# A nanobody on the strands of acetoacetate decarboxylase

Bacterial acetoacetate decarboxylase offers this nanobody a surface of β-strands, rich in hydrophobic side chains and bordered by polar and charged residues.

The target sequence: MSNHYEIQGQTVKLPVEVRDASSGTVMYRVDRQAACRIIPPEFEADESAPGQTQLCLVMVDYRDNDLGDYNEVGVVFFVRPKGQPEAEIGTYIHRLPVNQSFTQQAGLEIWGFPKTVEEIDFSVSENSATCVLTMGGEHALTLTLPRGGDAETAETPAVGYTLIEGSPHRIAFSRGGKQEGTHPGGDGVSLELGSHPMADELRSLGLPDLPPLLSSWSEHFFGTFGEVEKL

The starting nanobody: QLQLVESGGGLVQAGGSMRLSCAASGFTFTRDDGWHRQAPGKQRELVAKIDSSGTYYDDSVKGRFTISRDNTKNTVYLQMNSLKVEDTAVYYCAAIRRYGQFSLFYWGQGTQVTVSS

The predicted pose of the binder on its target:
């Protein structure tokens, strides 16, 4: 069983360490049936309330990471493998634009993450952070999230789910952080959708009109991305 | 499976009081637990929450509503006093669970509160 990968002439060893990054997330309640039309049939969306599931938009500024220094935007659902109700809930990443070539190749080859190389402008003010995503020359989204928080979170294991060559796999990861906060509702959140097809997908789920459930911020996120197990 | 079940709703006269309860199974109330409400034709709004820094109340209910948690019963309560007609809504219990870098939001089916004049 190999825990080493050759990516662009470099050896990447698992687990990949993230030693310092800032991240922001915003959670939306969306229709579960609508989300199931996007999520691959190998996975089953979590039912967070009757007929509903959750969508997360994530933005990350990786500063110290085995895969380099880059920005990332994610469109994330929460799933289990189909027909496995006792399986741990995990993330399913539908879209994962980044602005760095090495991480795009590594993410795809190691974990099957749907990374594409795009233009991302990640800017930070005293009380907020803003991410402008341009895909294929078209505005996709502009997301503003509040910053802040005093919490510390110990590094804790979690799982992700992915498709590699059409087959479902499970990813082990862990995450902790410092200076973290959770902000209920949509205060300080702004989402503008552009003309790119990704924006149309988000509109089909009711964004940007749906109110956010909460947003969160981590000033100093750390963790690992680990082994992949075929299901 | 994670499950939240609200109870205690119903019909009450303006000026009256009511206590809502939310029992959890499949997890323990530990942080960022709260109550939301949705009036007809309006968006769901946060009413009250408990977290590690204390309690939060929406300005429209401050001084009238009290959130509390009983860890021995794994239950969160919303005590509602001096009820007004504009408090009429479906009330939802909510819980947040940490999962990796994500905070997952769960809620129940809701309980109807109707305040009559």
């Amino acid at each position: 069983m190999s825990n080493h990968y050759e990516i662009q002439g470099q050896t990447v060893k698992l687990p990949v360490e993230v030693r310092d990054a800032s991240s922001g997330t915003v959670m939306y309640r969306v229709d579960r049936q609508a989300a199931c039309r996007i999520i691959p049939p190998e996975f089953e969306a979590d039912e967070s309330a009757p007929g509903q599931t959750q969508l997360c938009l994530v933005m990350v500024d990786y500063r110290d990471n085995d895969l380099g220094d880059y920005n990332e935007v994610g469109v994330v659902f929460f799933v289990r493998p189909k027909g496995q109700p006792e399986a741990e809930i995990g993330t399913y990443i539908h879209r994962l634009p980044v602005n760095q070539s090495f991480t795009q190749q590594a993410g795809l080859e190691i974990w099957g993450f749907p990374k594409t190389v795009e233009e991302i402008d990640f800017s930070v003010s005293e009380n907020s952070a803003t991410c402008v995503l341009t895909m294929g020359g078209e505005h996709a989204l502009t997301l503003t999230l509040p910053r802040g928080g005093d919490a510390e979170t110990a590094e804790t294991p979690a799982v992700g789910y992915t498709l590699i060559e059409g087959s479902p796999h499970r990813i082990a990861f862990s995450r902790g952080g410092k200076q973290e906060g959770t902000h209920p509702g949509g205060d300080g959140v702004s989402l503008e959708l552009g003309s790119h097809p990704m924006a149309d997908e988000l509109r089909s789920l009711g964004l940007p009109d749906l109110p956010p459930l909460l947003s969160s911020w981590s000033e100093h996120f750390f963790g690992t991305f680990g082994e992949v197990e075929k299901l | 499976q994670l499950q939240l079940v609200e109870s205690g709703g119903g019909l009450v006269q303006a000026g009256g009081s009511m206590r809502l309860s939310c029992a959890a199974s499949g997890f323990t109330f530990t942080r960022d637990d709260g109550w939301h409400r949705q009036a007809p034709g309006k968006q769901r709004e946060l009413v009250a929450k408990i977290d590690s820094s204390g309690t939060y109340y929406d300005d429209s209910v401050k001084g009238r509503f009290t959130i509390s948690r009983d860890n021995t019963k794994n239950t969160v309560y919303l005590q509602m006093n001096s009820l007004k007609v504009e408090d009429t809504a479906v009330y939802y219990c909510a819980a947040i669970r940490r999962y990796g870098q994500f905070s997952l939001f769960y809620w129940g089916q809701g309980t109807q509160v109707t305040v009559s004049s």

The nanobody covers this surface mainly with its third binding loop, CDR3. Every structure and binding outcome here is computed, and none is measured. Each design makes substitutions in the incumbent, the best nanobody so far, and they carry forward only if it takes the lead.

## The hydrophobic strands and target Arg175

What Arg31Asp and Phe102Leu produce is weaker predicted binding. The binder's Phe102 rests against target Cys56, Phe78 and Thr91, while its Arg31 has no stable partner. The variant cannot be placed reliably, so the cause stays open.

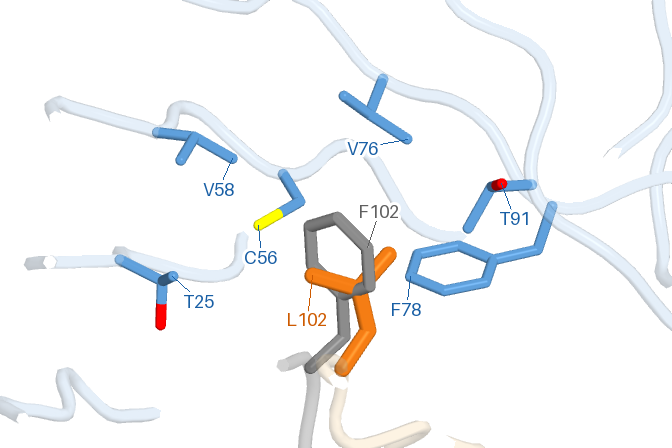
Phe102Leu, old side chain gray and new orange, with target residues including Cys56, Phe78 and Thr91 in blue. Only one of the repeated predictions is pictured each time, with dashes for its possible hydrogen bonds; the description keeps to bonds found in a majority of the models.

Should the binder carry Asp33Thr, Ile96Leu and Gln101Thr, its affinity is expected to fall. Of the original residues, only Gln101 steadily touches the target, at Arg175. Threonine may be too short to do likewise, though the new binding geometry is uncertain.

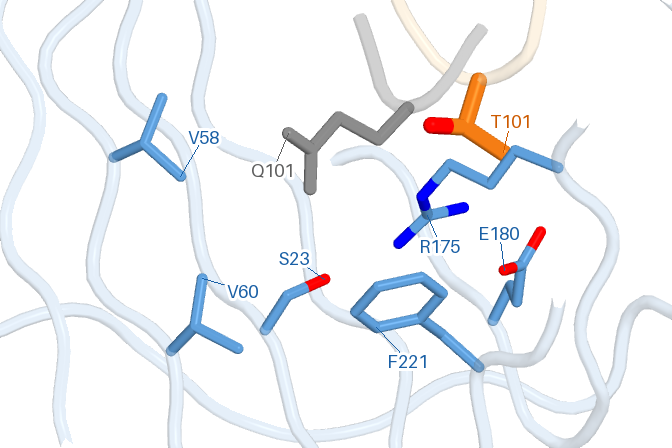
Gln101Thr near target Arg175, Glu180 and Phe221.

Gly100Lys and Phe105Leu yield a looser binder in the prediction. Binder Gly100 grazes target Ala158 and Arg175, and Phe105 lies against target Leu213 and Leu214. Lysine might be repelled by that arginine, but no dependable complex emerges to show it.

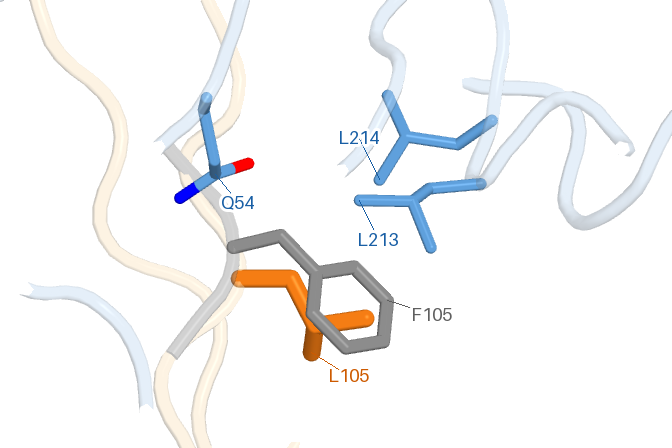
Phe105Leu beside target Gln54, Leu213 and Leu214.

When you put Ser53Gly and Gln101Asp into the binder, predicted affinity falls. Binder Ser53 has no regular contact. Aspartate looks like a natural partner for target Arg175, yet the variant finds no convincing placement, suggesting that opposite charge is not enough.

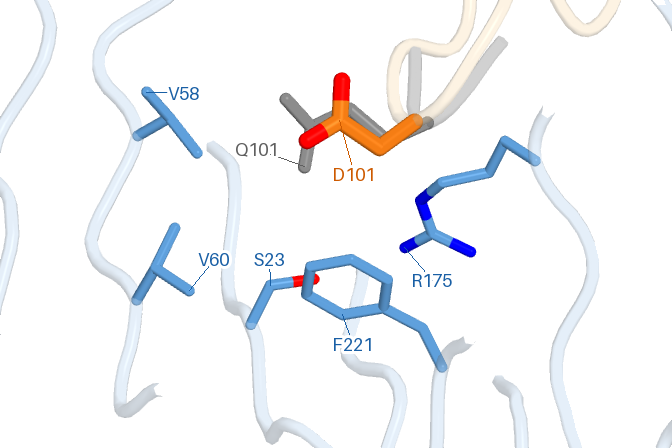
Gln101Asp near target Ser23, Arg175 and Phe221.

Asp32Asn, Ser52Gly and Phe102Leu produce weaker computed binding. Only the last alters a steady contact, removing the ring beside target Phe78. With the placement again unresolved, the leucine cannot be blamed apart from its companions.

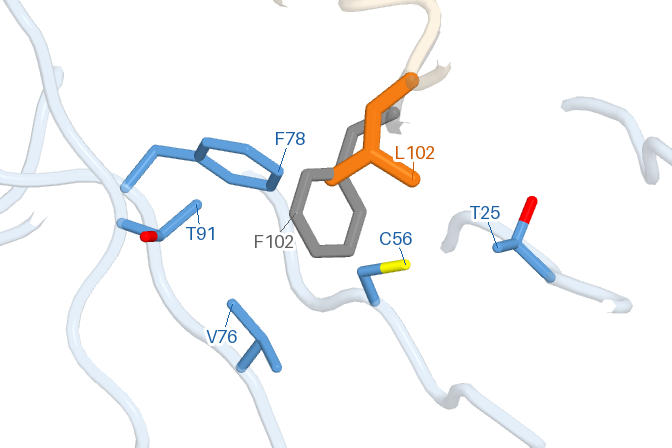
Phe102Leu among target Cys56, Val76 and Phe78.

## Around target Leu214 and Asp46

Should the binder carry Arg31Asp, Ser103Tyr and Phe105Leu, its predicted affinity rises, making this the incumbent. Binder Ser103 only brushes target Met27 and Leu214, whereas tyrosine spreads over Thr182, Leu214 and Ser216, plausibly filling vacant space. Binder Leu105 gives up target Leu214 but keeps Leu213 and a backbone hydrogen bond to Gln54. Binder Arg98 also gains contact with target Thr153.

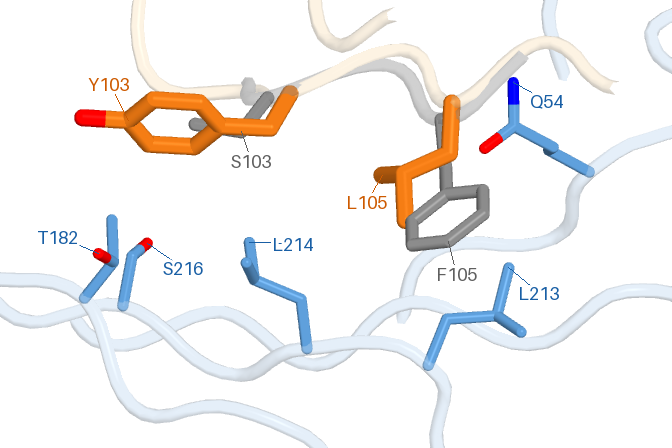
Phe105Leu and Ser103Tyr with target Thr182, Leu213, Leu214 and Ser216.

Gln101Tyr and Leu105Tyr, applied to this incumbent, yield a looser modelled binder. Tyr101 touches target Arg175, Phe221 and Phe225, and Tyr105 reaches target Leu214. However, the glutamine's hydrogen bond to Arg175 disappears, as does one from binder Tyr99 to target Glu88. The added packing may not repay those losses.

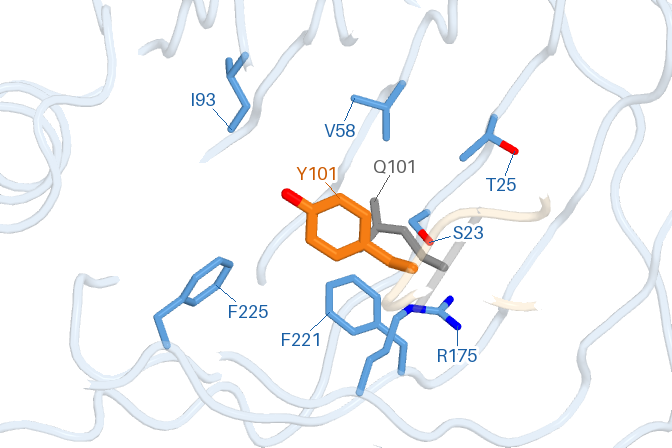
Gln101Tyr beside target Arg175, Phe221 and Phe225.

When you introduce Arg98Asn, Phe102Pro and Tyr106Phe, predicted affinity falls sharply. These remove, respectively, a salt bridge to target Glu180, a ring seated on the strands and a hydroxyl suited to bonding target Asp46. Proline may also distort the loop, though no trustworthy complex results.

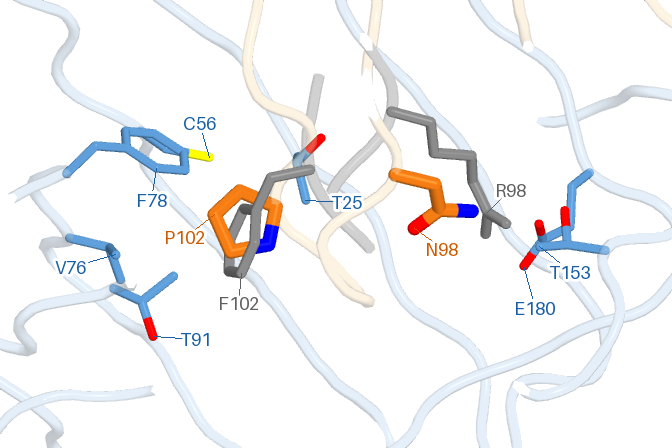
Phe102Pro and Arg98Asn with target Phe78, Thr153 and Glu180.

What Tyr103Ile, Leu104Tyr and Tyr106His produce is essentially unaltered predicted binding, so the incumbent stays. The nanobody shifts, and its Ile103 meets target Thr25 and Ser216. Its His106 lacks the old hydrogen bond to target Asp46, but Tyr104 supplies one while still touching target Phe78 and Ile89. Gains and losses appear to cancel.

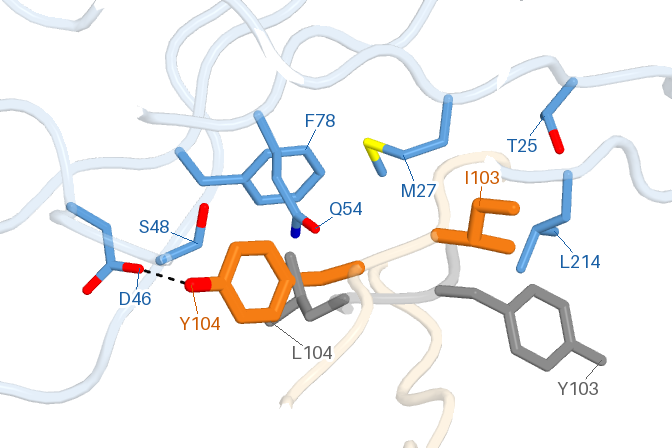
Tyr103Ile and Leu104Tyr with target Thr25, Asp46 and Phe78.

## The site between target Ile89 and Val159

Should the binder carry Tyr99Met, Gln101Asn and Tyr106Thr, its affinity is expected to drop steeply. Binder Tyr99 hydrogen-bonds to target Glu88 and the backbone of Ile89 and Val159, which methionine's side chain is ill equipped to do. The bonds to target Arg175 and Asp46 are also at risk, and the model settles on no clear arrangement.

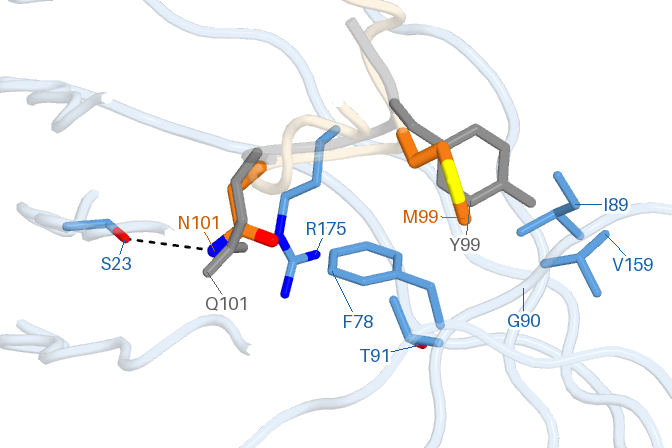
Tyr99Met and Gln101Asn with target Ile89, Val159 and Arg175.

Tyr99Glu, Tyr103Asp and Tyr106Arg yield a far looser predicted binder. Three contacting rings become charged groups, leaving no reliable placement. The cost of stripping water from charges near hydrophobic target residues such as Ile89 and Leu214 may contribute.

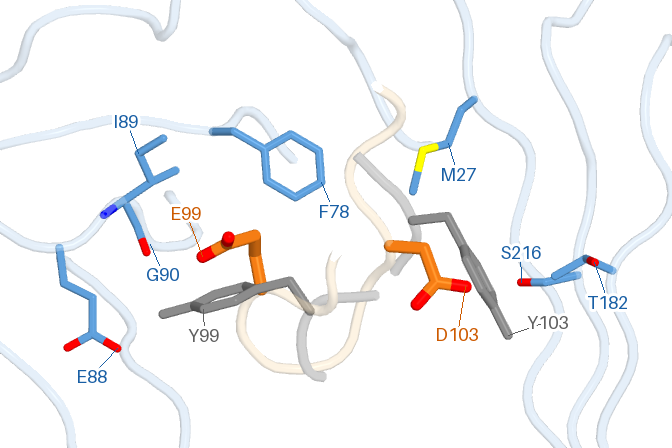
Tyr99Glu and Tyr103Asp with target Glu88, Ile89 and Thr182.

When you put in Tyr99Phe, Leu105Val and Tyr106Thr, computed affinity falls. Binder Phe99 nestles against target Phe78, Ile89 and Val159 but forms none of tyrosine's hydrogen bonds. Val105 retains the backbone bond to target Gln54, while Thr106 loses target Asp46. The missing polar contacts are a plausible cause.

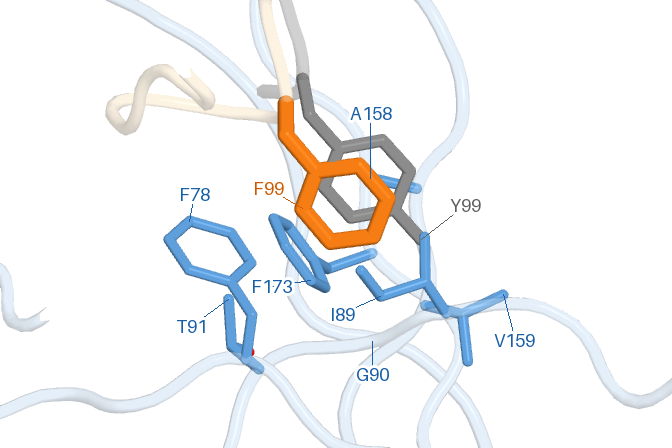
Tyr99Phe among target Phe78, Ile89, Ala158 and Val159.

Tyr99His, Tyr103Asn and Leu104Asp produce much weaker modelled binding. Binder His99 packs without hydrogen bonds, and Asn103 trades broad contact for a bond to target Ser216. Asp104 bonds to target Gln54 but puts negative charge near target Asp46 and Phe78, probably an uncomfortable setting. The nanobody moves, losing its salt bridge to target Glu180.

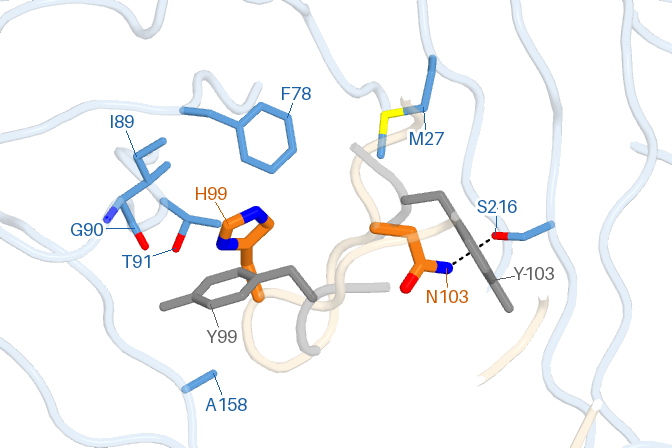
Tyr99His and Tyr103Asn with target Phe78, Ile89 and Ser216.

Should the binder carry Tyr99Gly, Tyr103Glu and Tyr106Met, its predicted affinity plunges. The rings that cover target Ile89, Leu214 and Ser48 all go, likely leaving too little to anchor the loop. Where this variant would sit is unclear.

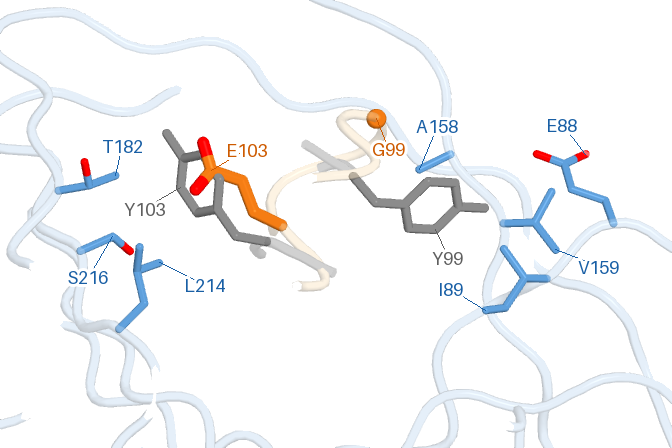
Tyr99Gly and Tyr103Glu, laid onto the incumbent's pose, near target Ile89, Val159 and Leu214.

## Target Phe78 and its surroundings

Tyr99His, Phe102Leu and Leu105Glu yield a tighter predicted binder, which becomes the incumbent. Binder His99 loses the bonds to target Glu88 and Ile89, but keeps the one to Val159's backbone and leans on Phe78. Leu102 preserves the phenylalanine's contacts with target Thr25, Cys56, Val76 and Phe78, losing Thr91. Glu105 leaves target Leu213 and uses its backbone to bond with target Arg29 and Gln54.

Both Tyr99His and Phe102Leu appear in earlier losing designs, a reminder that a combination's result is no verdict on each member.

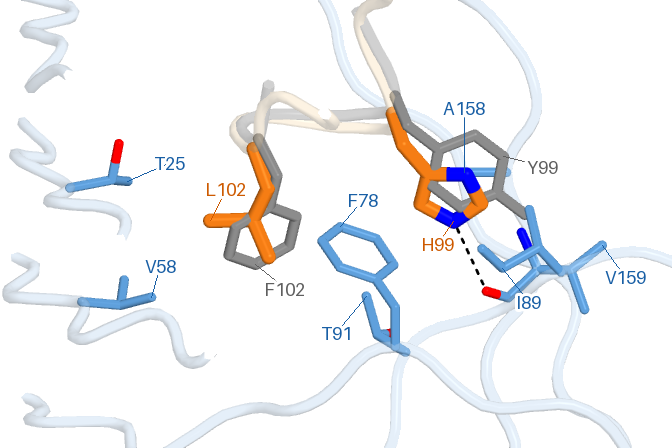
Tyr99His and Phe102Leu with target Thr25, Phe78 and Val159.

When you add Thr30Gly and Leu104Ile, computed affinity rises, and both carry forward. Binder position 30 has no lasting contact either way, and isoleucine touches target Phe78 and Ile89 just as leucine does, so local contacts do not explain the gain. Elsewhere, binder Gln1 and Leu2 engage the target loop around Glu47, while binder Tyr106 releases target Asp46.

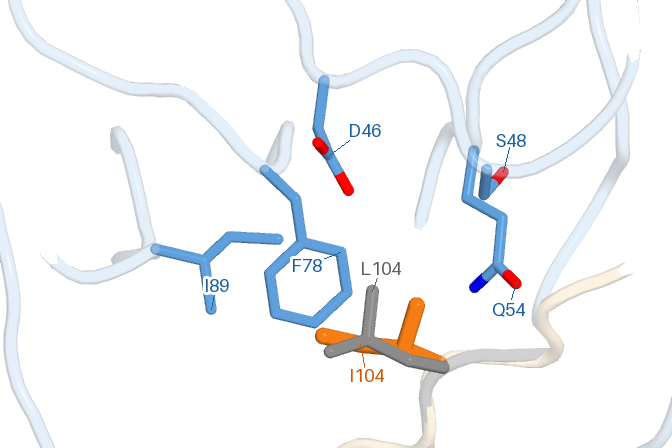
Leu104Ile beside target Gln54, Phe78 and Ile89.

What Ser53Gly, Gln101Gly and Tyr103Gly produce is far weaker predicted binding. Binder position 53 still has no steady partner, 101 loses its hydrogen bond to target Arg175, and 103 no longer covers target Thr182, Leu214 and Ser216. The nanobody shifts and its N-terminal contacts vanish. The glycines probably leave gaps and slacken the loop.

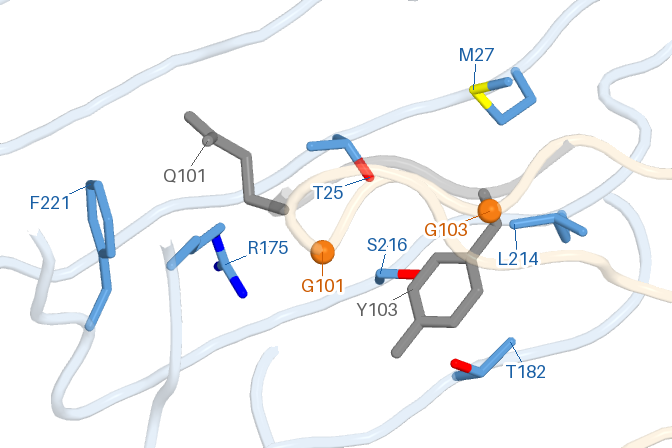
Tyr103Gly and Gln101Gly with target Met27, Arg175 and Leu214.

## The whole interface

The best design combines Thr30Gly, Arg31Asp, Tyr99His, Phe102Leu, Ser103Tyr, Leu104Ile and Phe105Glu. Its predicted binding is far better than the starting nanobody's, and its interface is modelled with confidence.

Its sequence: QLQLVESGGGLVQAGGSMRLSCAASGFTFGDDDGWHRQAPGKQRELVAKIDSSGTYYDDSVKGRFTISRDNTKNTVYLQMNSLKVEDTAVYYCAAIRRHGQLYIEYWGQGTQVTVSS

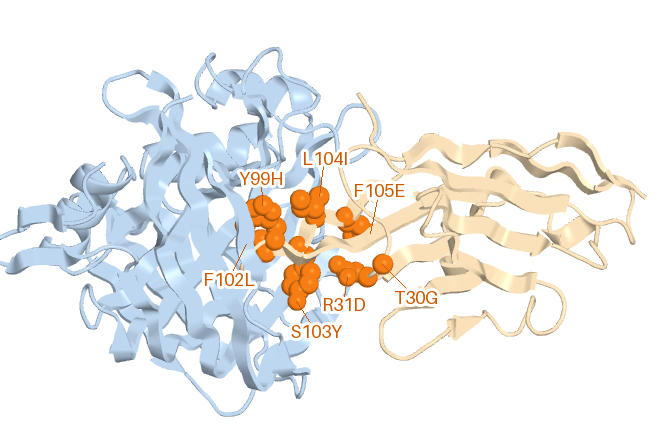
The final complex, target pale blue and binder pale orange, with side chains that differ from the start as orange spheres.

The predictions favor a CDR3 that lays hydrophobic side chains across the strands: leucine at binder position 102 and isoleucine at 104 against target Phe78, and a bulky residue such as tyrosine at 103 over target Leu214. Around these, they favor specific polar partners: Arg98 for target Glu180, Gln101 for target Arg175, and a ring at 99 that can hydrogen-bond to the backbone of target Val159.

Binder position 105 appears more permissive, probably because it holds target Gln54 through its backbone. The binder's N-terminus, Tyr106 and Trp107 line the target loop around Ser48.

Since substitutions always arrive in groups, these preferences are inferences. The predictions argue against glycine at binder positions 99, 101 or 103, proline at 102, acidic side chains at 99, 101, 103 or 104, and trading hydrogen bonds for packing alone.